The target is an anti-sigma factor antagonist from Bacteroidales.

Target sequence: MTQIIKEGGKTIIKTGSRIDTMNANQFEQDIQPALKEGGVDLEMDCTELTYMASSGLRIIQKTMRIVTQLKGQFKITNVSPEIYKILAMTGFTKFMKVEQKKA

Starting antibody Fv, with heavy (HC) and light (LC) chains each numbered sequentially: VH: QVQLQQSGPRLVRPSQTLSLTCAISGDVDEDTLAEWNWIRQSPSRGLEWLGYTSLLPRQKNDYAVSVKSRITVNPDTSRNQFTLQLNSVTPEDTALYYCARNELIDIKHYWGQGTLVTVSS VL: QSALTQPASVSGSPGQSITISCTGTSSNIGYNDHVSWYQQHPDKAPKVLLYYVDKRPSGVSSRFSGSKSGNTASLTISGLQAEDQADYHCSSDDSSDRWVFGGGTKLTVL

Backbone model:
């Protein structure tokens, strides 16, 4: 279940366990408040994320564009090895900060 | 579907500037992170990456060391194009020049049709 | 002089398997898994066969497979077909995020 958390000028989007074709539209709608109200310092916390389809990648790509237009910062954190591999293979790690889960 | 169309001169004199344009058409999503590359191919050196530009999150460019002092790659977002300028060309710059767009999602690599450029007096 | 070393040519008969090597350094092939392979037929632009060492884009036959050990990547084509006769190129993103290519390998199907 997607959660939006605000901590001292920073906005954290906590993902659920999956972002796939069935729930991608709902996930995108759920994060809109974070993009409109406090999107200049934005973190996507993937602690619970175990699966992400291309629809999830498209939402991350759009989020990066929006935050960039607002001259903000965007990073993705607590990424599992499997999700990190997807982000590395697609080259997202060249364009944004991706932090893996600590062992 | 995305298509790349190249244009530019096919003959350039030594010491002049080689200018090529790559136009993109088709289903281009403005939110797509992509790298826009120029590559050339010659019998003696094979494929040789020259440089790239990327527009998102911010414009970023990098160039191969062998041409870095002579090359510029510039986007033209208003025309959905990007250009190569290679200054002070010599006959060793004679090659088949390709533009390429590497999209990040689904690992889509698109290549232009190639432009054979001859550098000769 | 290409940054990555490939054999100039290889040959095989229909139905056989062949392997093309691509040797670099710890600053390119050995640095990360951003290794790609391209097929190029005469008068055509290169086409991606493999990326990230061994991943196939949609529409690429499972006859094409890849691997990497140390500073050497390999492309294997199984069940060789006449249509596989082409030039094959490897590439790597090096430690400075620059794209480097091999010299290419001409595959002849006998």
């Amino acid at each position: 279940m997607t959660q939006i958390i605000k901590e001292g000028g920073k906005t954290i989007i906590k993902t659920g366990s999956r972002i796939d074709t069935m729930n991608a539209n709902q996930f995108e709608q759920d994060i809109q408040p974070a993009l409109k109200e406090g999107g200049v310092d934005l973190e996507m916390d993937c602690t619970e994320l175990t699966y992400m389809a291309s629809s999830g990648l498209r939402i991350i790509q759009k989020t990066m564009r929006i935050v960039t237009q607002l001259k903000g910062q965007f990073k993705i954190t607590n990424v599992s090895p499997e999700i990190y591999k997807i982000l590395a293979m697609t080259g997202f790690t060249k364009f944004m900060k991706v932090e893996q889960k600590k062992a | 579907q995305v298509q790349l169309q190249q244009s530019g001169p096919r003959l350039v004199r030594p010491s002049q500037t080689l200018s090529l344009t790559c136009a993109i058409s088709g289903d281009v999503d403005e939110d797509t992170l992509a790298e826009w590359n120029w590559i050339r191919q010659s019998p003696s050196r094979g494929l040789e990456w020259l440089g790239y530009t990327s527009l998102l999150p911010r414009q970023k460019n990098d160039y191969a060391v062998s041409v870095k002092s002579r090359i510029t790659v510039n986007p033209d977002t208003s025309r959905n194009q990007f250009t190569l300028q290679l200054n002070s060309v010599t006959p060793e710059d004679t090659a088949l020049y390709y533009c390429a767009r590497n999209e990040l999602i689904d690992i889509k690599h698109y290549w232009g049709q190639g432009t054979l450029v001859t550098v000769s007096s | 002089q290409s940054a990555l070393t490939q054999p100039a040519s290889v040959s095989g008969s229909p139905g056989q398997s062949i392997t093309i090597s691509c040797t670099g350094t710890s600053s390119n092939i050995g640095y990360n898994d951003h290794v790609s392979w391209y097929q190029q037929h005469p008068d055509k632009a290169p086409k991606v066969l493999l990326y990230y060492v061994d991943k196939r884009p949609s529409g690429v036959s499972s006859r094409f497979s890849g691997s990497k050990s140390g500073n050497t990547a390999s492309l294997t084509i199984s069940g060789l077909q006449a249509e596989d006769q082409a030039d094959y190129h490897c590439s790597s993103d090096d430690s400075s995020d620059r794209w480097v290519f091999g010299g290419g390998t001409k595959l002849t199907v006998l």

Nothing here is measured in a lab: every structure and outcome is a computed prediction.

## Design 1: HC Ile105

The first design puts threonine in place of HC Ile105, a CDR-H3 residue nestled against the target's Leu57, Arg58, Gln61 and Phe92. The predicted effect on binding is unfavorable. No reliable bound arrangement emerges, but the smaller, more polar threonine probably fills this helical patch less well. The starting Fv remains the parent, the best design so far, on which the next is built.

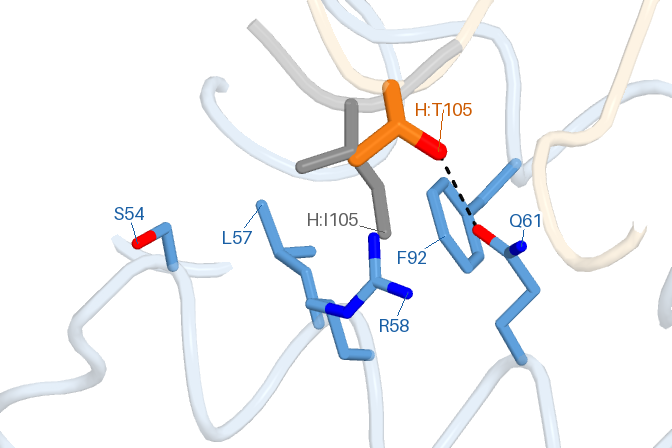
Threonine (orange) in place of HC Ile105 (gray), with target Ser54, Leu57, Arg58, Gln61 and Phe92 (blue). The close-ups each come from a single predicted structure, whose polar contacts are dashed; some don't hold up in repeat predictions, and the text doesn't count them.

## Design 2: HC Asp31

Tryptophan goes in place of HC Asp31 in CDR-H1. The aspartate hydrogen-bonds through its backbone to target Gln61, touches Lys62 and forms a salt bridge with Arg65. With this substitution, binding would probably be compromised. The new contacts are uncertain, though a bulky neutral ring plausibly suits these positive neighbors less than a small acid does.

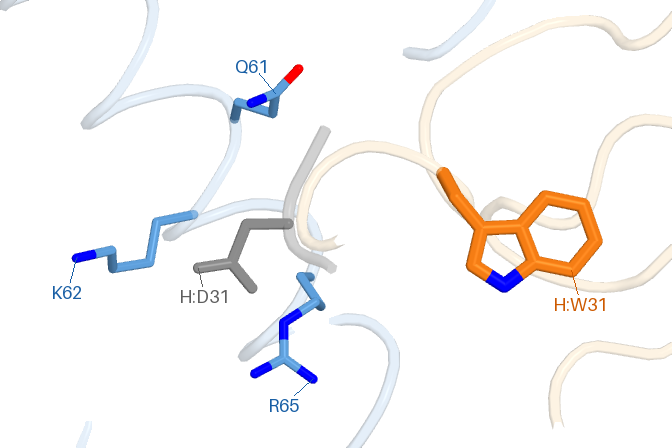
Tryptophan in place of HC Asp31, overlaid on the parent's pose beside target Gln61, Lys62 and Arg65.

## Design 3: LC Tyr52

Phenylalanine in place of LC Tyr52 removes the hydroxyl from a CDR-L2 ring resting on target Lys85, Ala88 and Met89. Carrying it, the binder forms a predicted interaction that roughly matches the parent's. The ring keeps the same partners, suggesting that the hydroxyl adds little. The parent keeps its tyrosine.

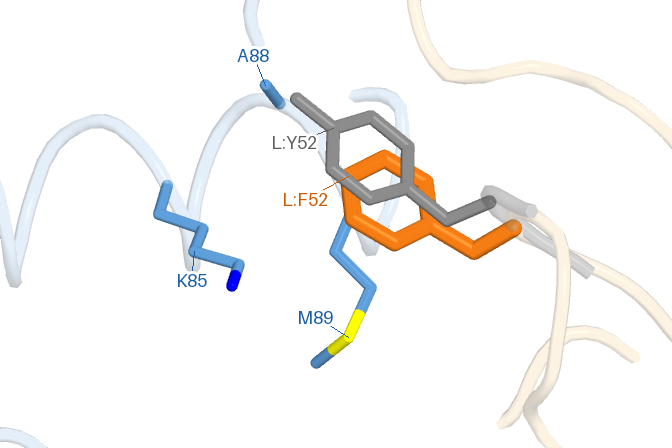
Phenylalanine in place of LC Tyr52, with target Lys85, Ala88 and Met89.

## Design 4: HC Ile105

Glutamine in place of HC Ile105 brings a flexible amide to the spot where isoleucine meets target Leu57, Arg58, Gln61 and Phe92. The computed effect is unfavorable for binding. The binder cannot be placed with confidence, but a polar tip is likely a poor replacement for hydrocarbon beside leucine and phenylalanine.

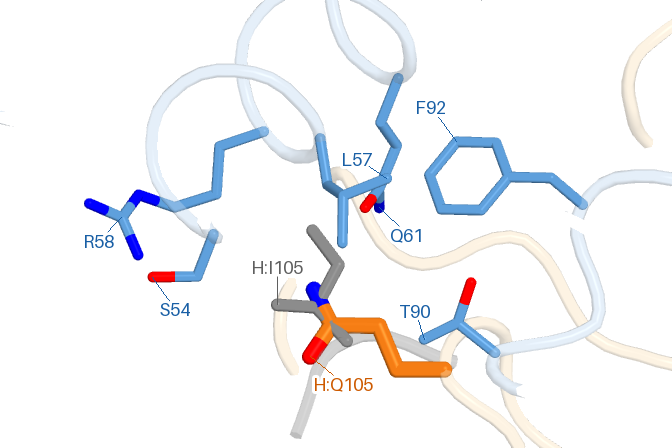
Glutamine in place of HC Ile105, with target Leu57, Arg58, Gln61, Thr90 and Phe92.

## Design 5: HC Glu35 and LC Asp33

This design combines leucine in place of HC Glu35 with asparagine in place of LC Asp33. The glutamate, in CDR-H1, forms a salt bridge with target Lys94 and touches Phe95, while the aspartate, in CDR-L1, has no lasting contact. With both substitutions, binding would probably be improved, and this design becomes the parent.

HC Leu35 lies against target Lys94 and Phe95, and LC Asn33 finds no regular partner. HC Leu33 now reaches target Met64 and HC Leu56 reaches Phe95, although target Arg65 loses some contacts, including its salt bridge with HC Glu30. A more hydrophobic surface around Phe95 may outweigh the lost charge pairs, but this design alone cannot separate the two substitutions.

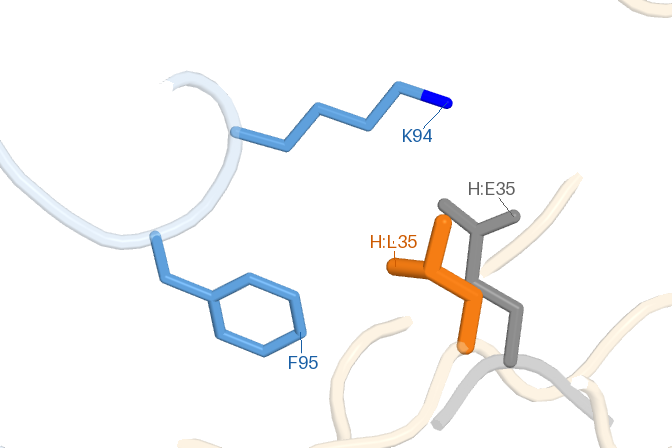
Leucine in place of HC Glu35, with target Lys94 and Phe95.

## Design 6: HC Glu30

Proline goes in place of HC Glu30, a CDR-H1 residue whose backbone now hydrogen-bonds to target Arg65. The binder's modelled interaction is about as strong as the parent's. Proline preserves that bond, and LC His34 picks up contact with target Met89. The acidic side chain seems dispensable, but the substitution is not kept.

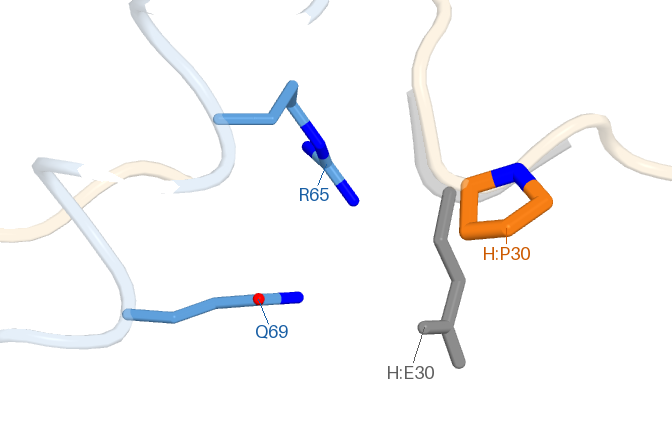
Proline in place of HC Glu30, with target Arg65 and Gln69.

## Design 7: HC Leu33

Next comes isoleucine in place of HC Leu33. This CDR-H1 leucine touches target Gln61, Met64, Arg65, Phe92 and Phe95, and its backbone hydrogen-bonds to Gln61. The expected effect on binding is unfavorable.

Isoleucine keeps the hydrogen bond but loses Arg65 and Phe92. Its neighbors shift too: HC Ser54 and HC Leu56 leave target Phe95 as HC Pro57 moves onto it. Since the two side chains are isomers, shape is the likely cause, with branching next to the backbone fitting less well.

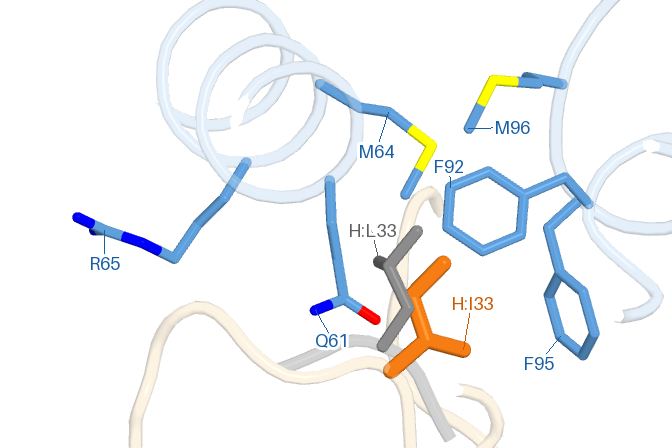
Isoleucine in place of HC Leu33, with target Gln61, Met64, Arg65, Phe92 and Phe95.

## Design 8: HC Ile105

Tyrosine in place of HC Ile105 offers an aromatic ring to isoleucine's target partners, Leu57, Arg58, Gln61 and Phe92. If this substitution were made, binding would probably be severely compromised. There is no dependable structure to read contacts from, but the ring may simply be too large for the space.

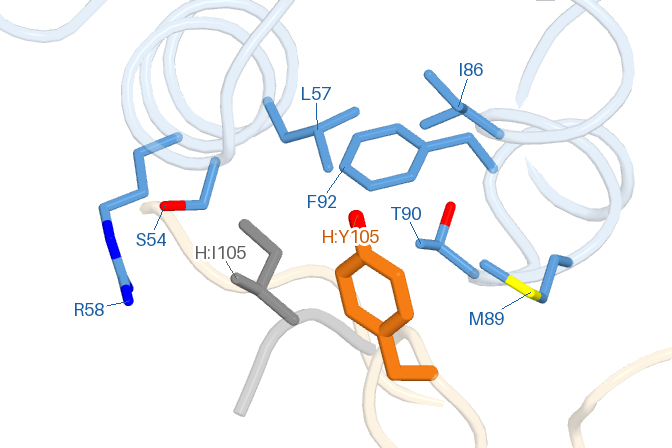
Tyrosine in place of HC Ile105, overlaid on the parent's pose near target Leu57, Arg58, Ile86, Met89, Thr90 and Phe92.

## Design 9: HC Leu33

Lysine goes in place of HC Leu33, which sits among target Gln61, Met64, Arg65, Phe92 and Phe95. Carrying it, the binder is predicted to interact far more weakly than the parent. Its position on the target becomes uncertain. Burying a positive charge among nonpolar side chains, with Arg65 alongside, is probably costly.

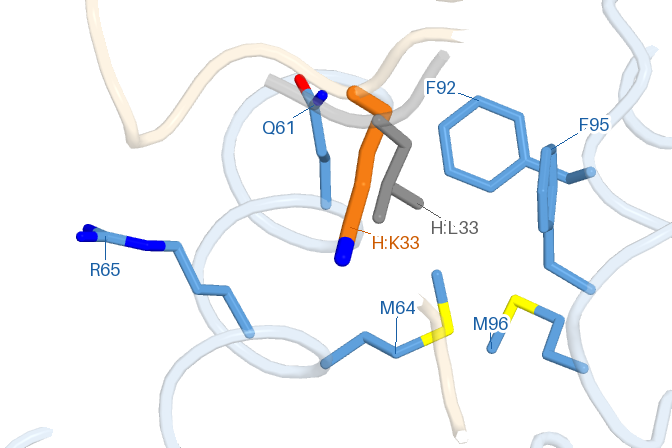
Lysine in place of HC Leu33, with target Gln61, Met64, Arg65, Phe92 and Phe95.

## Design 10: HC Ile105

Serine in place of HC Ile105 puts a small hydroxyl side chain where isoleucine touches target Leu57, Arg58, Gln61 and Phe92. The predicted effect is strongly unfavorable for binding. The complex is too uncertain to interpret, but serine presumably offers too little nonpolar surface to cover this patch.

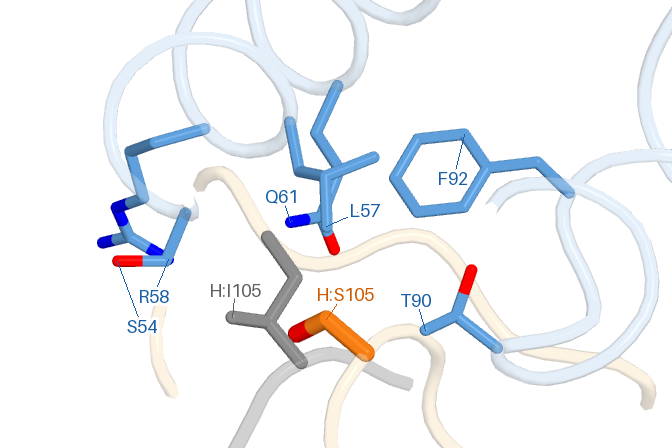
Serine in place of HC Ile105, with target Leu57, Arg58, Gln61, Thr90 and Phe92.

## Design 11: HC Asp31

This design has threonine in place of HC Asp31, which in the current parent touches target Lys62 and makes a backbone hydrogen bond to Gln61. Binding would probably suffer.

Threonine retains the bond but leans on Arg65 instead of Lys62. Among other shifts, HC Leu35 and LC Asp97 lose target Lys94. Taken with the tryptophan result, this suggests that a small acid suits these basic surroundings even without a persistent salt bridge.

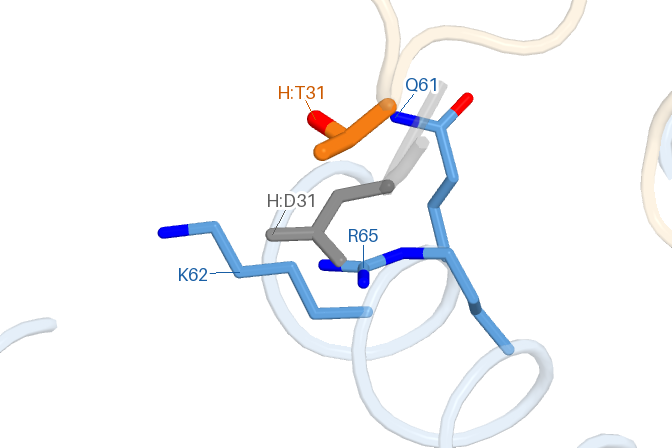
Threonine in place of HC Asp31, with target Gln61, Lys62 and Arg65.

## Design 12: LC Asp97

Lysine in place of LC Asp97 reverses the charge of a CDR-L3 residue that touches target Lys94. With it, the binder forms a stronger predicted interaction than the parent, and the substitution is carried forward.

The lysine lies against target Thr90 and Gly91. LC Tyr31 takes over a contact with target Met89 from LC Tyr52, while HC Leu35 loses Lys94 and HC Leu104 loses Thr90. Charge alone would argue against this substitution, so lysine's longer reach may be what helps.

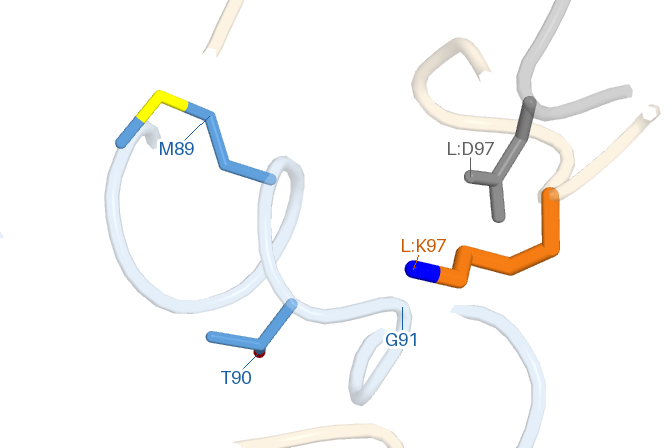
Lysine in place of LC Asp97, with the previous binder overlaid on the new pose near target Met89, Thr90 and Gly91.

## Design 13: HC Ile107

Glutamine goes in place of HC Ile107, a CDR-H3 residue with no consistent target contact in this parent. The computed effect is favorable for binding, making this the new parent. Glutamine finds no stable partner either, and LC Lys97 loses target Thr90, so the contacts do not explain the gain.

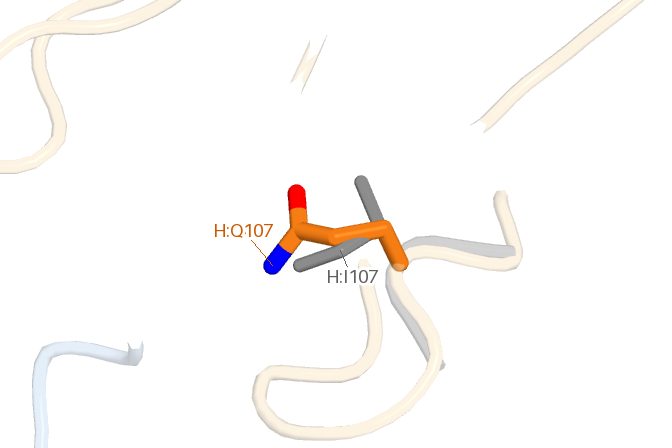
Glutamine in place of HC Ile107, with no target residue close enough to show.

## Design 14: HC Ile105

Glutamate in place of HC Ile105 introduces an acid where isoleucine meets target Leu57, Arg58, Gln61 and Phe92. If it were adopted, binding would probably be greatly weakened.

Glutamate still touches Leu57, forms a salt bridge with Arg58 and hydrogen-bonds to Gln61, while its backbone bonds to that of Thr90. However, both this position and HC Leu33 lose target Phe92, and HC Asp106 loses its own salt bridge with Arg58. The new polar contacts apparently cannot repay the lost hydrophobic packing and the cost of stripping water from a charge.

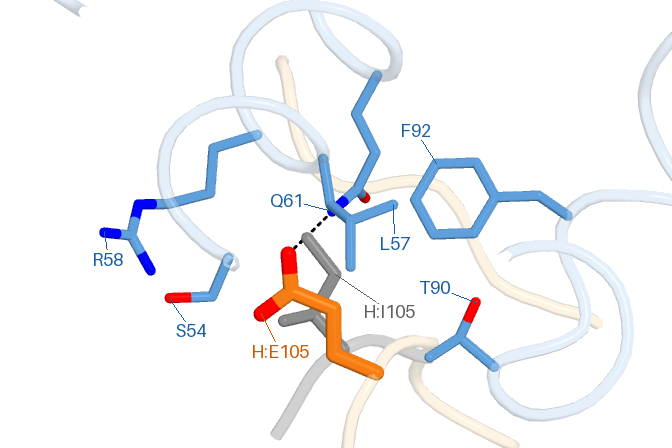
Glutamate in place of HC Ile105, with target Leu57, Arg58, Gln61, Thr90 and Phe92.

## Design 15: HC Glu30

Proline in place of HC Glu30 returns, now in a parent where the glutamate makes both a salt bridge and a backbone hydrogen bond with target Arg65. The modelled interaction roughly equals the parent's. Only the backbone bond survives, which suggests that the salt bridge is worth little. The parent is unchanged.

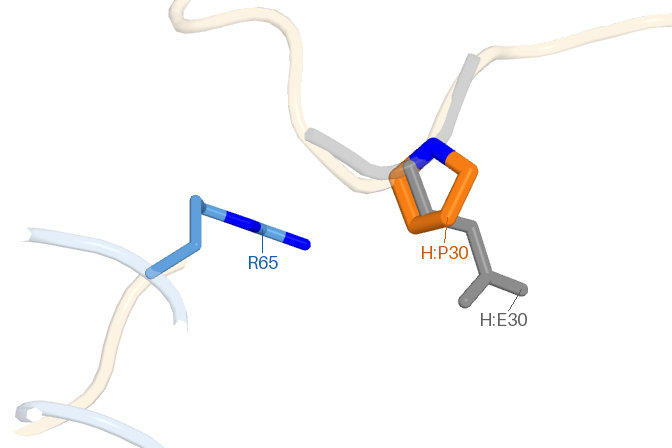
Proline in place of HC Glu30, with target Arg65.

## Design 16: LC Trp99

Glutamate goes in place of LC Trp99, a CDR-L3 residue with no sustained contact with the target. The predicted effect on binding is favorable, and this design becomes the parent.

The glutamate makes no regular contact itself, but HC Leu35 and HC Tyr52 now touch target Lys94, and HC Arg58 reaches target Lys71. The benefit looks indirect: removing a large ring may let neighboring loops settle, and the added negative charge may suit Lys94.

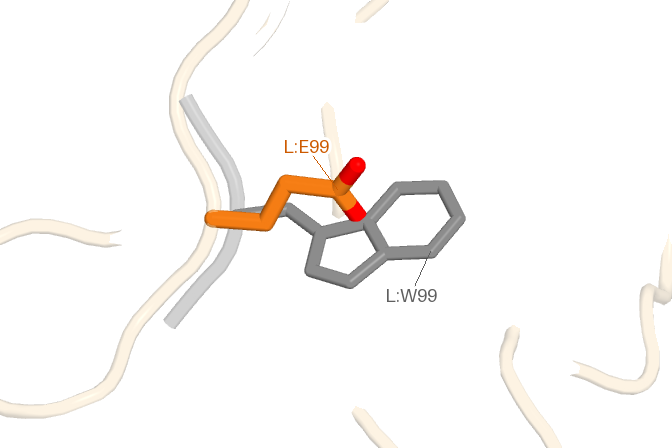
Glutamate in place of LC Trp99, with the previous binder overlaid on the new pose and no target residue close enough to show.

## Design 17: LC Asn33

Aspartate in place of LC Asn33 restores the starting residue at a position that now rests against target Met89. Binding would probably be largely untouched. Aspartate only grazes Met89, and the parent keeps asparagine. This hints that HC Leu35 supplies the gain in design 5, although the surrounding sequence has since changed.

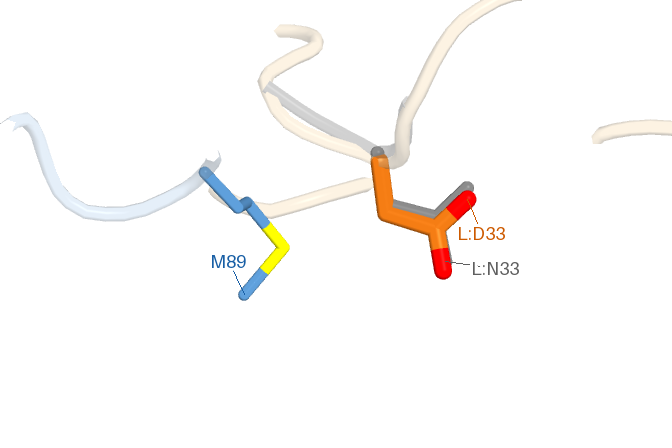
Aspartate in place of LC Asn33, with target Met89.

## Design 18: HC Tyr52

Phenylalanine goes in place of HC Tyr52, a CDR-H2 residue lying against target Lys94. Carrying it, the binder is expected to interact about as strongly as the parent. The ring stays on Lys94, so the hydroxyl seems unnecessary. Elsewhere, new hydrogen bonds to the target backbone at Thr90 may offset those lost at Met89 and Phe95. The substitution is not kept.

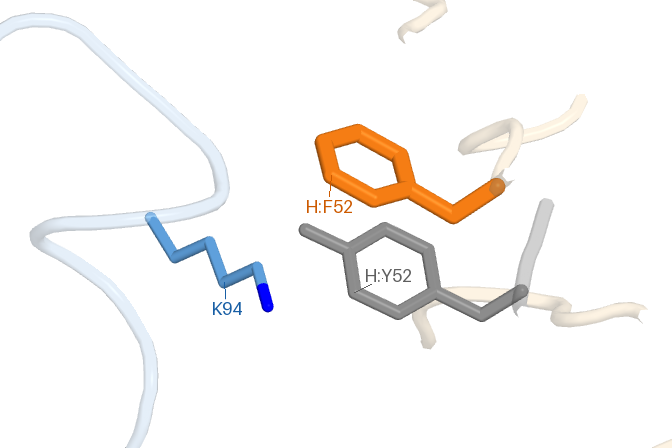
Phenylalanine in place of HC Tyr52, with target Lys94.

## What this target wants

The best design overall is design 16, predicted to bind far better than the start and modelled with a confident interface. It carries HC Leu35, HC Gln107, LC Asn33, LC Lys97 and LC Glu99.

Final sequence: VH: QVQLQQSGPRLVRPSQTLSLTCAISGDVDEDTLALWNWIRQSPSRGLEWLGYTSLLPRQKNDYAVSVKSRITVNPDTSRNQFTLQLNSVTPEDTALYYCARNELIDQKHYWGQGTLVTVSS VL: QSALTQPASVSGSPGQSITISCTGTSSNIGYNNHVSWYQQHPDKAPKVLLYYVDKRPSGVSSRFSGSKSGNTASLTISGLQAEDQADYHCSSDDSSKREVFGGGTKLTVL

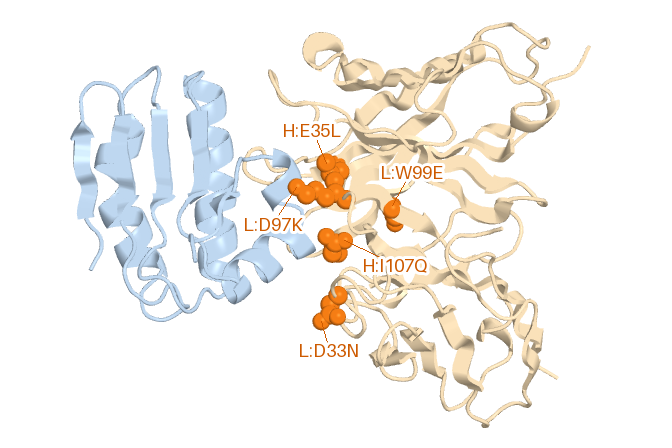
The final complex, with the target pale blue, the binder pale orange and side chains that differ from the start as orange spheres.

The predictions favor a closely fitted aliphatic core against the target's helices. HC Ile105 covers target Leu57 and Phe92, and HC Leu33 spans Met64, Phe92 and Phe95. HC Leu35, HC Leu56 and HC Leu104 also gather around Phe95, though the last two are never varied.

Around that core, they favor a small acid at HC position 31. HC Asp106 and LC Asp93, also untested, pair with target Arg58 and Lys94 respectively. There is room for proline at HC position 30 and for phenylalanine at position 52 of either chain. Further predicted gains come from polar or charged residues at the margins, namely LC Lys97, HC Gln107 and LC Glu99, even where these make no lasting contact.

The predictions argue against polar, charged or oversized side chains at HC position 105, against charge or altered branching at HC position 33, and against trading the packing on target Phe92 for extra hydrogen bonds.